# Designing a helical minibinder against a DUF7674 domain-containing protein

The target is a DUF7674 domain-containing protein from Paenibacillaceae, and the sequence shown may be one domain of it.

Target sequence: MDYEELINYLLIQFPSLKEEYLENEHMHGLPHCVYETILVPEIEVWCKTKNDNNLVKLSDFLEELLLSDDSKIKEVVNVSVLEPIVLGSKDIIPYLSRHLHEVSQQELDYWQKRYSINDN

Starting 63-residue binder: NEEEEVSEEDEEEIREKLEEIVEMAINFLEKLKKLNKKKAERLKKRLMRDLRNALEEIEEEAQ

Predicted complex (target, then binder):
């Protein structure tokens, strides 16, 4: 999967996001913006409603992206998904971590450490 | 005159791609005015990353 496919791949894996994506035409072709503004809020909803089916799909999805050879893909996951969660959704992290695979959890731990040290 | 790598056609194509990037950024920034300051600042950082990647794509195509 290529970096250019990130938005398309997201909407294929999570079709329920398509309506919000279509309503936000200003994000057309902007993967960082789409992942942070559309996917991240839904992750918070899934954790708070204990939607384990979507969280299992999410964990597989994030791990696949983080195992990519393309650093631009890994950057979207790190900077536009995991970092925003640490900065603005700390309360869901224990529940989300129950589903994350090894690489995703390692990256989430990195962001938690980074902002716990620098969070003056 | 093979020392100059960029023809008039290449310059026009680069200009058109740059204009698309600027239009995209302006449209996005106009939408940010409707958000609170915290959310707007975070999204500006994401926009800058997306724009950087788009500019890198133009640079690669120009080579």
């Amino acid at each position: 999967m290529d970096y250019e496919e990130l938005i398309n791949y997201l909407l294929i894996q999570f079709p329920s996001l398509k309506e919000e994506y279509l309503e936000n035409e200003h994000m057309h072709g902007l993967p960082h913006c789409v992942y942070e503004t559309i996917l991240v809020p839904e992750i918070e909803v899934w954790c708070k409603t204990k939607n384990d089916n979507n969280l299992v799909k999410l964990s597989d999805f994030l791990e696949e992206l983080l195992l990519s050879d393309d650093s631009k893909i890994k950057e979207v996951v790190n900077v536009s998904v995991l970092e925003p969660i640490v900065l603005g959704s700390k309360d869901i992290i224990p529940y989300l971590s129950r589903h994350l695979h090894e690489v995703s959890q390692q990256e989430l731990d990195y962001w938690q450490k980074r902002y716990s040290i620098n969070d003056n | 005159n093979e020392e100059e790598e960029v023809s008039e056609e290449d310059e026009e194509e680069i200009r058109e791609k740059l204009e698309e990037i600027v239009e995209m950024a302006i449209n996005f920034l106009e939408k940010l005015k409707k958000l609170n300051k915290k959310k707007a600042e975070r999204l500006k950082k994401r926009l800058m990353r997306d724009l950087r990647n788009a500019l890198e794509e133009i640079e690669e195509e120009a080579q």

The target site combines a loop, running from His26 through Met27, His28 and Gly29 to Leu30, with neighbouring helices. These supply the largely nonpolar Tyr3, Pro31, Cys33, Val79 and Pro84, the polar His32, Thr37 and Ser80, and the charged Glu4, Glu36, Lys72, Glu75 and Glu83.

All structures and binding outcomes here are computational estimates, and none has been measured. Each design is made from, and compared with, the best one so far, called the parent sequence. Mutations are always in the binder.

1. With isoleucine in place of Glu57, in helix 2, the design outperforms the starting sequence in silico. The starting binder cannot be placed reliably on the target, whereas Ile57 now rests against target Tyr3 and Glu4. A hydrocarbon side chain probably suits the aromatic ring better, and it avoids setting one acid beside another. The mutation is kept.

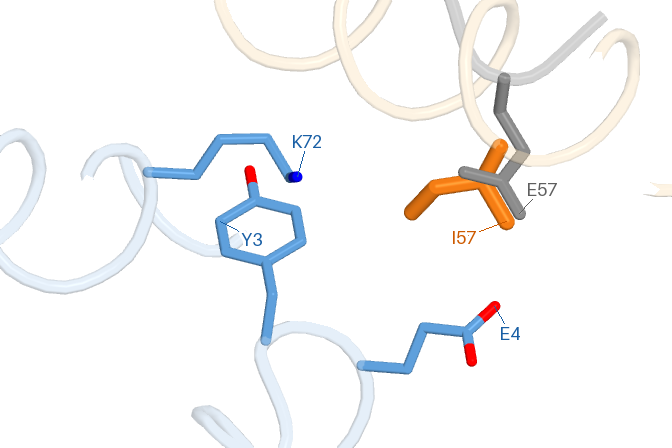
Isoleucine in place of Glu57 near target Tyr3, Glu4 and Lys72, with the old side chain gray, the new one orange and target residues blue. In every panel, a dashed line is a polar contact in that particular model; the text goes by what most predictions agree on, which may be fewer bonds.

2. Leucine in place of Phe28, in helix 1, underperforms the parent sequence by a wide margin in silico. Phe28 lies against target His26, Met27 and Cys33, and with leucine no dependable binding arrangement emerges. The shorter, branched side chain may be unable to span this patch. Phe28 is retained.

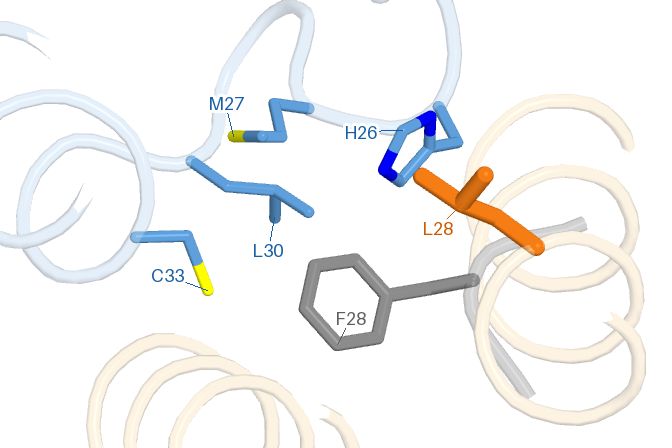
Leucine in place of Phe28, overlaid on the parent's pose, with target His26, Met27, Leu30 and Cys33.

3. Histidine in place of Asn27 (helix 1) and tyrosine in place of Asp50 (helix 2) together underperform severely in silico, leaving the binder's placement uncertain. Asn27 only grazes target His26, but Asp50 nestles against target Leu30, Pro31 and His32 and hydrogen-bonds to the backbone of His32 and Cys33. A bulky ring there is the likelier culprit, although the mutations are not separated. Both are dropped.

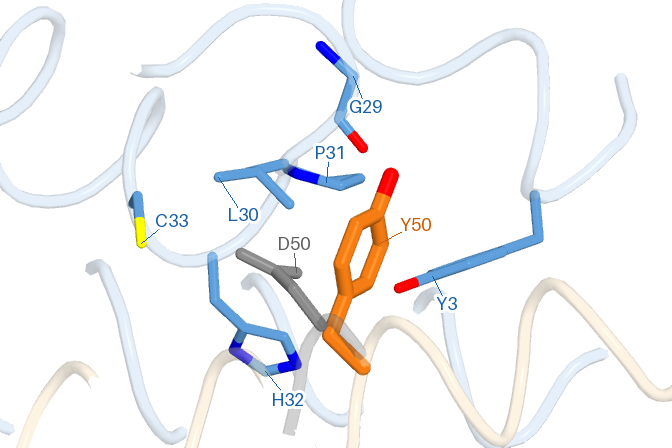
Tyrosine in place of Asp50, overlaid on the parent's pose, with target Tyr3 and Gly29 through Cys33.

4. Glutamate in place of Lys31, in helix 1, performs on a par with the parent sequence in silico. Either side chain leans on target His26, suggesting that charge matters little here. Binder Arg46 gains contact with target Glu36 to no evident benefit, and Lys31 stays.

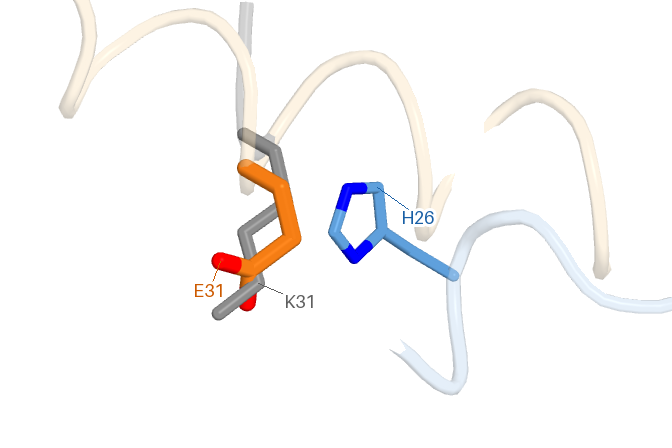
Glutamate in place of Lys31, beside target His26.

5. Tyrosine in place of Arg49, in helix 2, outperforms the parent sequence in silico. Both residues contact target His32, Glu75 and Val79, but arginine's salt bridge to Glu75 is lost. The ring may cover the histidine and valine well enough to outweigh that loss. Nearby, binder Arg46 gains contact with target Glu36 and loses a hydrogen bond to Ser80. Tyr49 is carried forward.

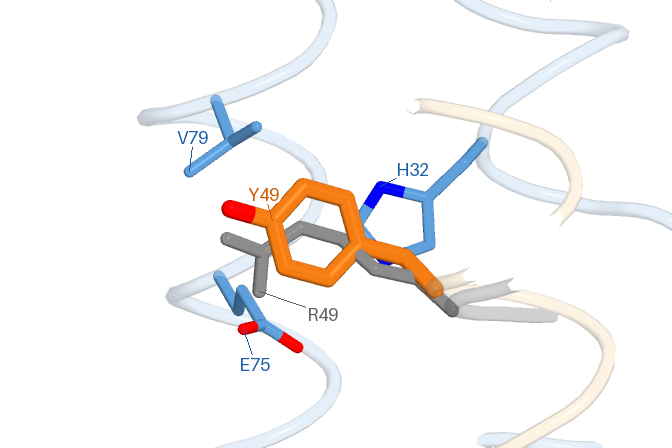
Tyrosine in place of Arg49, with target His32, Glu75 and Val79.

6. With valine in place of Glu61, near the end of helix 2, the design underperforms in silico. Glu61 sits close to the like-charged target Glu4, while valine makes no lasting contact, and binder Arg46 regains its hydrogen bond to target Ser80. These contacts do not explain the decline, though valine's low helix propensity might. Glu61 remains.

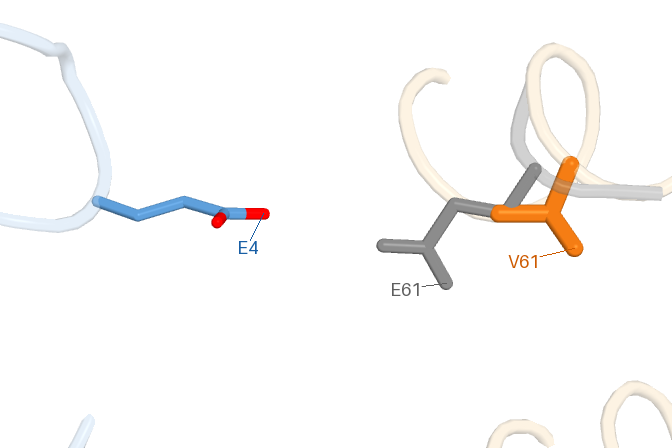
Valine in place of Glu61, with target Glu4.

7. Methionine in place of Phe28 outperforms the parent sequence in silico and is adopted. It meets the same target residues, His26, Met27 and Cys33, so the gain presumably lies in fit. A long, flexible side chain may follow this surface better than either a rigid ring or branched leucine.

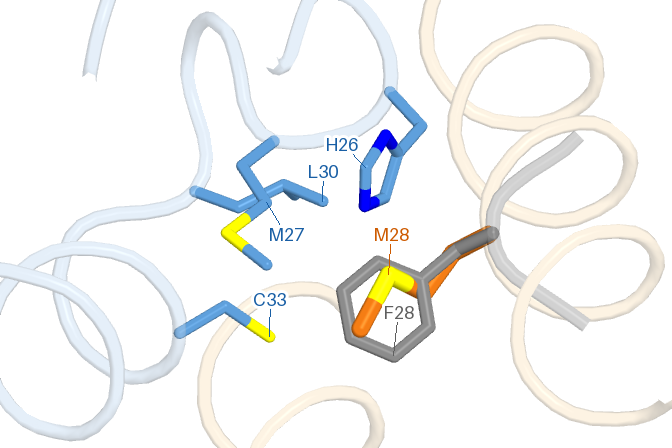
Methionine in place of Phe28, with target His26, Met27, Leu30 and Cys33.

8. Alanine in place of Met24, in helix 1, underperforms in silico. Methionine covers Gly29 and Leu30 of the target loop, whereas alanine reaches only Leu30. Trimming the side chain to a methyl group probably buries less of the loop, and Met24 stays.

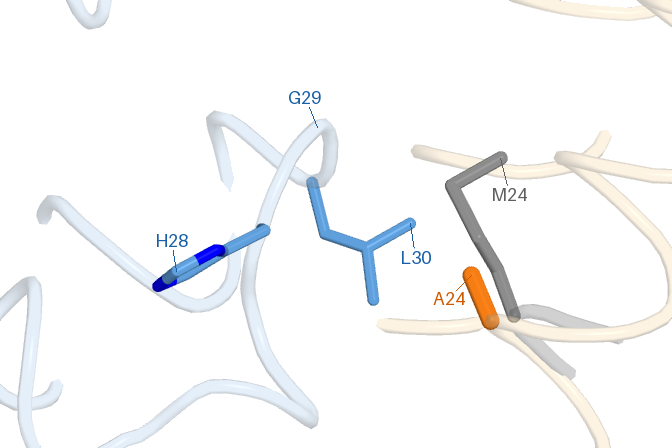
Alanine in place of Met24, with target His28, Gly29 and Leu30.

9. A design with aspartate in place of Asn27 and phenylalanine in place of Tyr49 underperforms in silico. Position 27 still touches target His26, and position 49 still meets target His32 and Val79. Binder Leu43 gains contact with target Cys33, while binder Met24 slips off target Gly29. The new charge, the missing hydroxyl or both could be responsible. Neither mutation is kept.

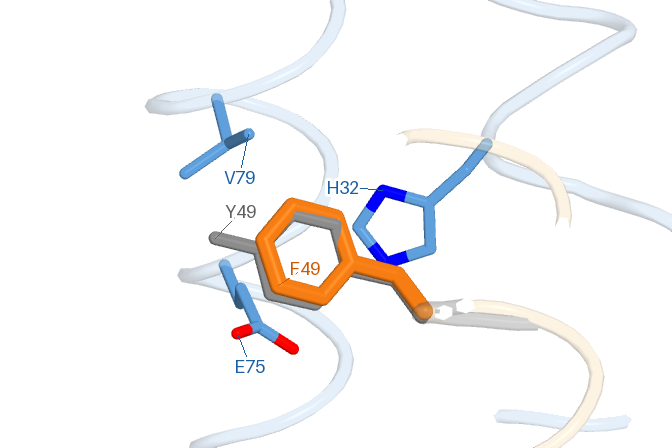
Phenylalanine in place of Tyr49, with target His32, Glu75 and Val79.

10. Glutamine in place of Tyr49 underperforms the parent sequence in silico. It keeps contact with target His32 and hydrogen-bonds to Glu75, but no longer reaches Val79, and binder Met24 again loses target Gly29. As with arginine, a polar link to Glu75 appears to be worth less than tyrosine's broad ring. Tyr49 stays.

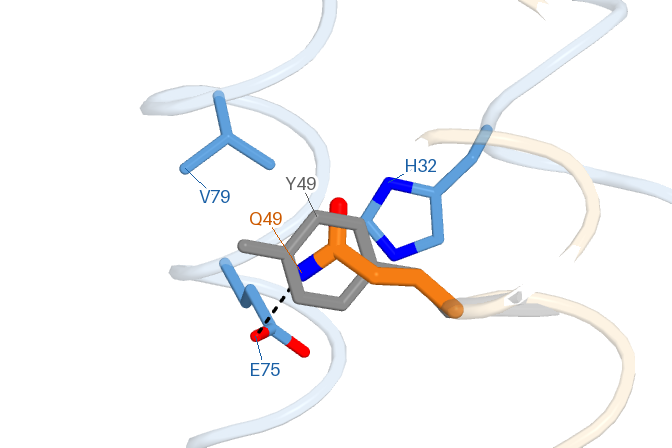
Glutamine in place of Tyr49, with target His32, Glu75 and Val79.

11. Leucine in place of Arg46 and phenylalanine in place of Ala54, both in helix 2, together outperform the parent sequence in silico. Leu46 gives up arginine's salt bridges to target Glu36 and Glu83 and its hydrogen bonds to Ser80 and the Val79 backbone, sitting against His32, Cys33 and Glu36. Where Ala54 has no persistent contact, Phe54 reaches target Tyr3, Glu4, Gly29 and Pro31. Binder Met28 also gains target Leu30, and binder Asp50 hydrogen-bonds to target Tyr3, while binder Asn27 and Leu43 loosen from target His26 and Thr37, respectively. Added nonpolar burial plausibly drives the gain, but neither mutation can be credited alone. Both are kept.

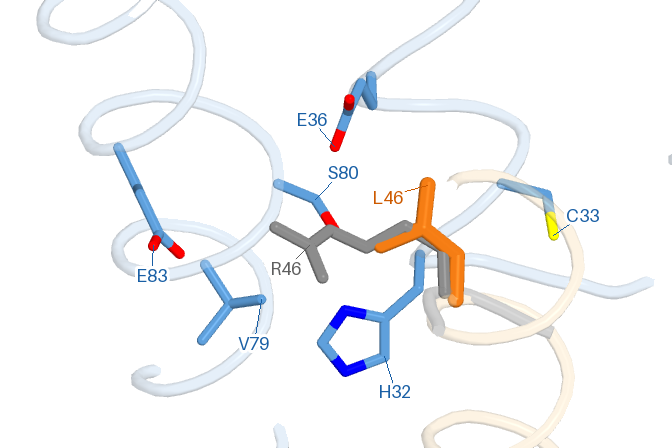
Leucine in place of Arg46, with target His32, Cys33, Glu36, Val79, Ser80 and Glu83.

12. Methionine in place of Leu43, in helix 2, roughly matches the parent sequence in silico. Leucine only brushes target Cys33 and Thr37, and methionine settles more fully against Cys33. This apparently peripheral contact brings no clear benefit, so Leu43 remains.

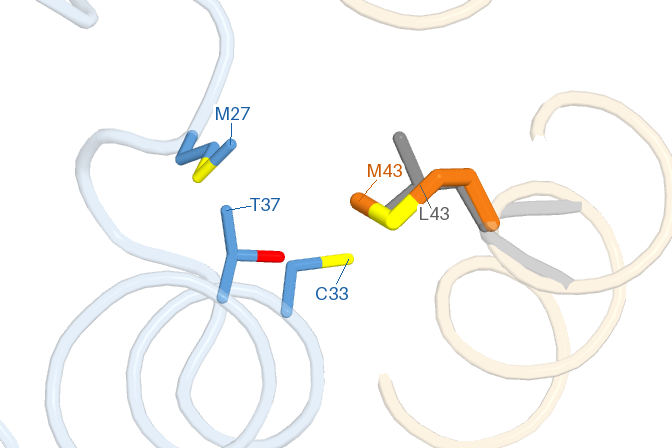
Methionine in place of Leu43, with target Met27, Cys33 and Thr37.

13. With methionine in place of Leu46 and lysine in place of Arg52, both in helix 2, the design underperforms in silico. Met46 keeps leucine's contacts and adds target Val79 and Ser80, Lys52 preserves the salt bridge to target Glu75, and binder Arg42 gains one with target Glu83. The contacts offer no explanation for the decline, and both mutations are discarded.

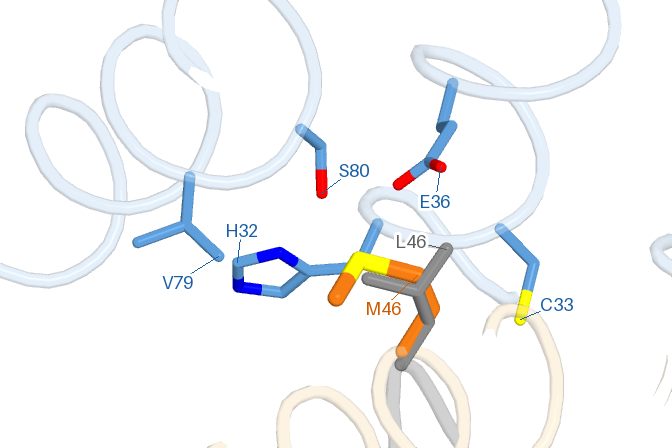
Methionine in place of Leu46, with target His32, Cys33, Glu36, Val79 and Ser80.

14. Threonine in place of Ile26 and glycine in place of Lys31 (helix 1), with arginine in place of Lys44 (helix 2), outperform the parent sequence in silico. Binder positions 26 and 44 have no stable target contact before or after, and Gly31 retains only a trace of lysine's contact with target His26. Binder Met28, however, gains a backbone-to-backbone hydrogen bond with that histidine, while binder Phe54 loses target Gly29. Removing the lysine side chain may let the backbones approach, though no mutation is isolated. All three are carried forward.

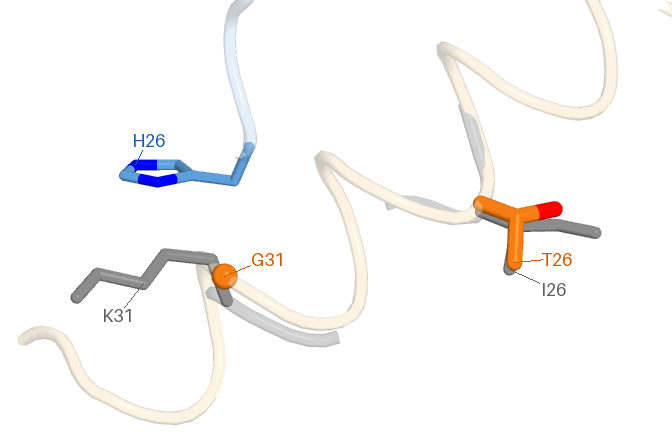
Glycine in place of Lys31 and threonine in place of Ile26, with target His26.

15. Methionine in place of Arg52 leaves performance essentially unchanged in silico. The salt bridge to target Glu75 disappears, and methionine forms no lasting contact instead. That ion pair seems to contribute little, as is common when charges are exposed to water. The parent sequence keeps Arg52.

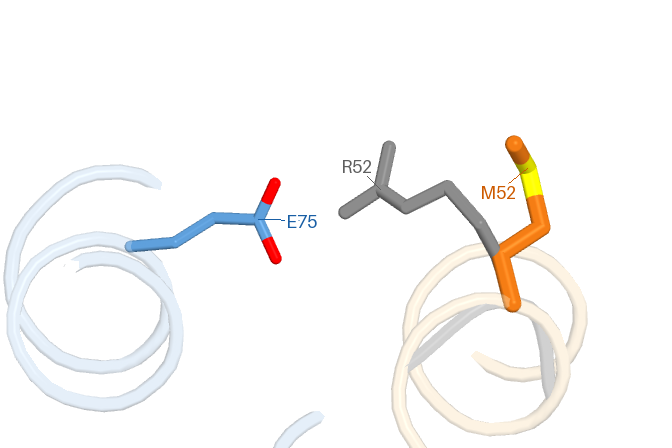
Methionine in place of Arg52, with target Glu75.

16. Glutamate in place of Leu43, combined with asparagine in place of Asp50, underperforms drastically in silico. No reliable complex is predicted. Asp50 hydrogen-bonds to target Tyr3 and the backbone of His32 and Cys33, and asparagine would remove its charge and turn an acceptor into a donor. Glu43 would also bring a charge near target Cys33 and Thr37, which leucine lightly touches. Either could do harm, and both are rejected.

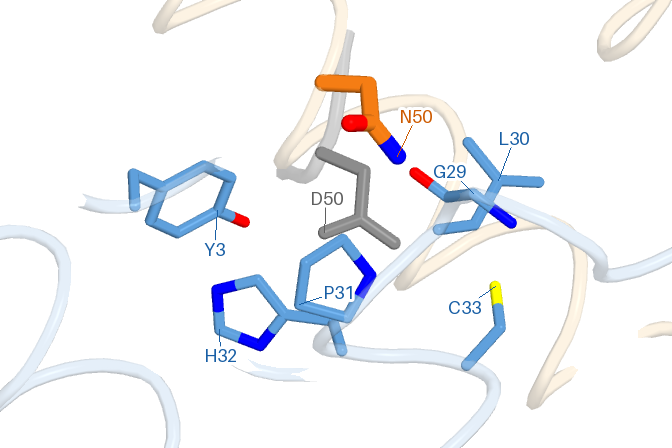
Asparagine in place of Asp50, overlaid on the parent's pose, with target Tyr3 and Gly29 through Cys33.

17. A design with methionine in place of Leu43, serine in place of Asp50 and lysine in place of Phe54 underperforms in silico. Met43 only skims the target. Ser50 hydrogen-bonds to target His32 but loses aspartate's bonds to Tyr3 and Cys33. Lys54 trades ring contact with target Tyr3 and Pro31 for a salt bridge to Glu4 and a hydrogen bond to the Gly29 backbone. Binder Glu56 and Glu60 pair with target Lys72, yet binder Met28 and Asn53 lose hydrogen bonds to target His26 and Tyr3, respectively. Since Met43 alone is neutral in design 12, positions 50 and 54 are the likelier causes. The parent sequence stands.

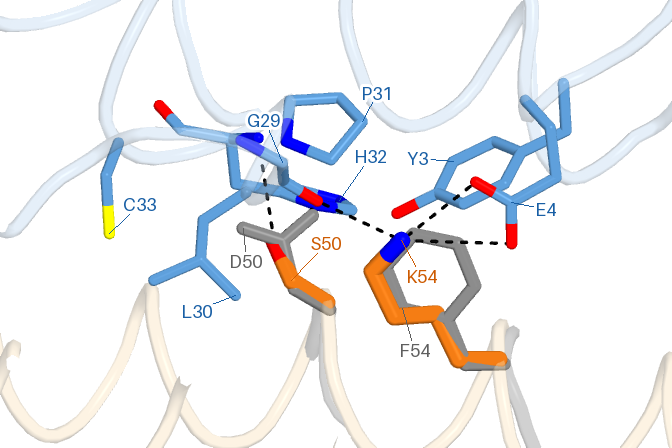
Serine in place of Asp50 and lysine in place of Phe54, with target Tyr3, Glu4 and Gly29 through Cys33.

18. Lysine in place of Asn53, in helix 2, underperforms the parent sequence in silico. Both residues lie against target Tyr3 and Lys72, but lysine replaces hydrogen bonds to Tyr3 and Glu75 with a salt bridge to Glu75. Binder Tyr49 and Arg52 lose their own contacts with that glutamate, suggesting that the lysine competes with its neighbours. Asn53 is retained.

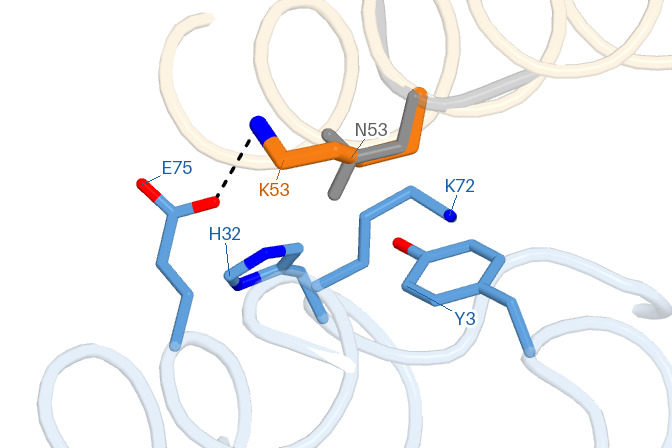
Lysine in place of Asn53, with target Tyr3, His32, Lys72 and Glu75.

19. Asparagine in place of Leu46, tyrosine in place of Phe54 and leucine in place of Ile57 together underperform in silico. Asn46 still touches target His32 and Cys33 and now hydrogen-bonds to Glu36. Tyr54 bonds to the target Gly29 backbone but leaves Pro31, and Leu57 loses target Tyr3. As in design 17, binder Glu56 and Glu60 pair with target Lys72 while binder Met28 and Asn53 lose hydrogen bonds. The new polar links may not repay the disturbed fit, though the individual effects are unresolved. None of the mutations is kept.

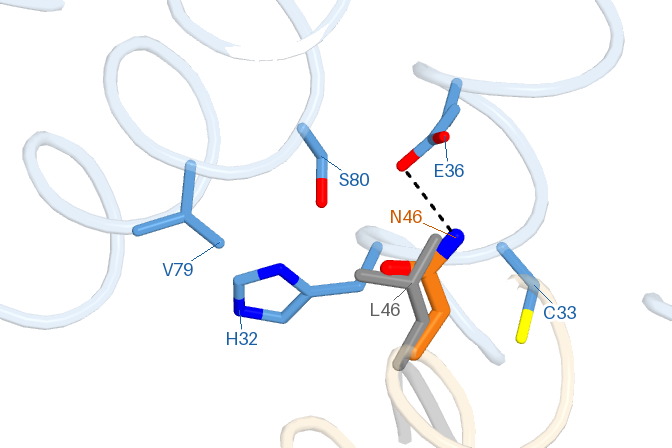
Asparagine in place of Leu46, with target His32, Cys33, Glu36, Val79 and Ser80.

The best overall is design 14, which far outperforms the starting sequence in silico and has a confidently predicted interface. Its new residues are Thr26, Met28, Gly31, Arg44, Leu46, Tyr49, Phe54 and Ile57.

Final sequence: NEEEEVSEEDEEEIREKLEEIVEMATNMLEGLKKLNKKKAERLRKLLMYDLRNFLEIIEEEAQ

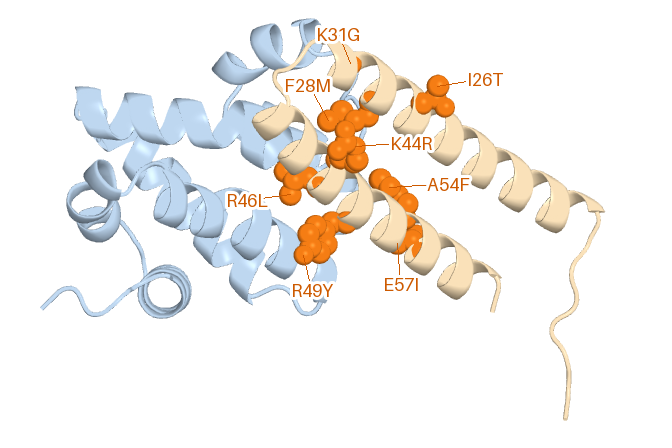
The final complex, with the target pale blue, the binder pale orange and side chains that differ from the start as orange spheres.

For this target, the predictions favor nonpolar contacts surrounding well-placed hydrogen bonds. On binder helix 2, Asp50 engages target Tyr3 and the backbone of His32 and Cys33, while Asn53 links target Tyr3 and Glu75. Every design replacing either binder residue underperforms, although Asp50 is never changed alone. Around them, the favored side chains are isoleucine at 57 against target Tyr3, tyrosine at 49 over target His32 and Val79, and the jointly introduced leucine at 46 and phenylalanine at 54. Binder Arg42 adds a salt bridge to target Glu36, but its importance is untested. On helix 1, long, flexible methionines at 24 and 28 are favored for covering the target loop, and glycine at 31 may help the backbones meet.

Binder positions 43 and 52 tolerate methionine with little predicted effect. The predictions disfavor alanine at 24, leucine at 28, lysine at 53 and valine at 61, and they generally argue against giving up nonpolar contact to gain a salt bridge or hydrogen bond.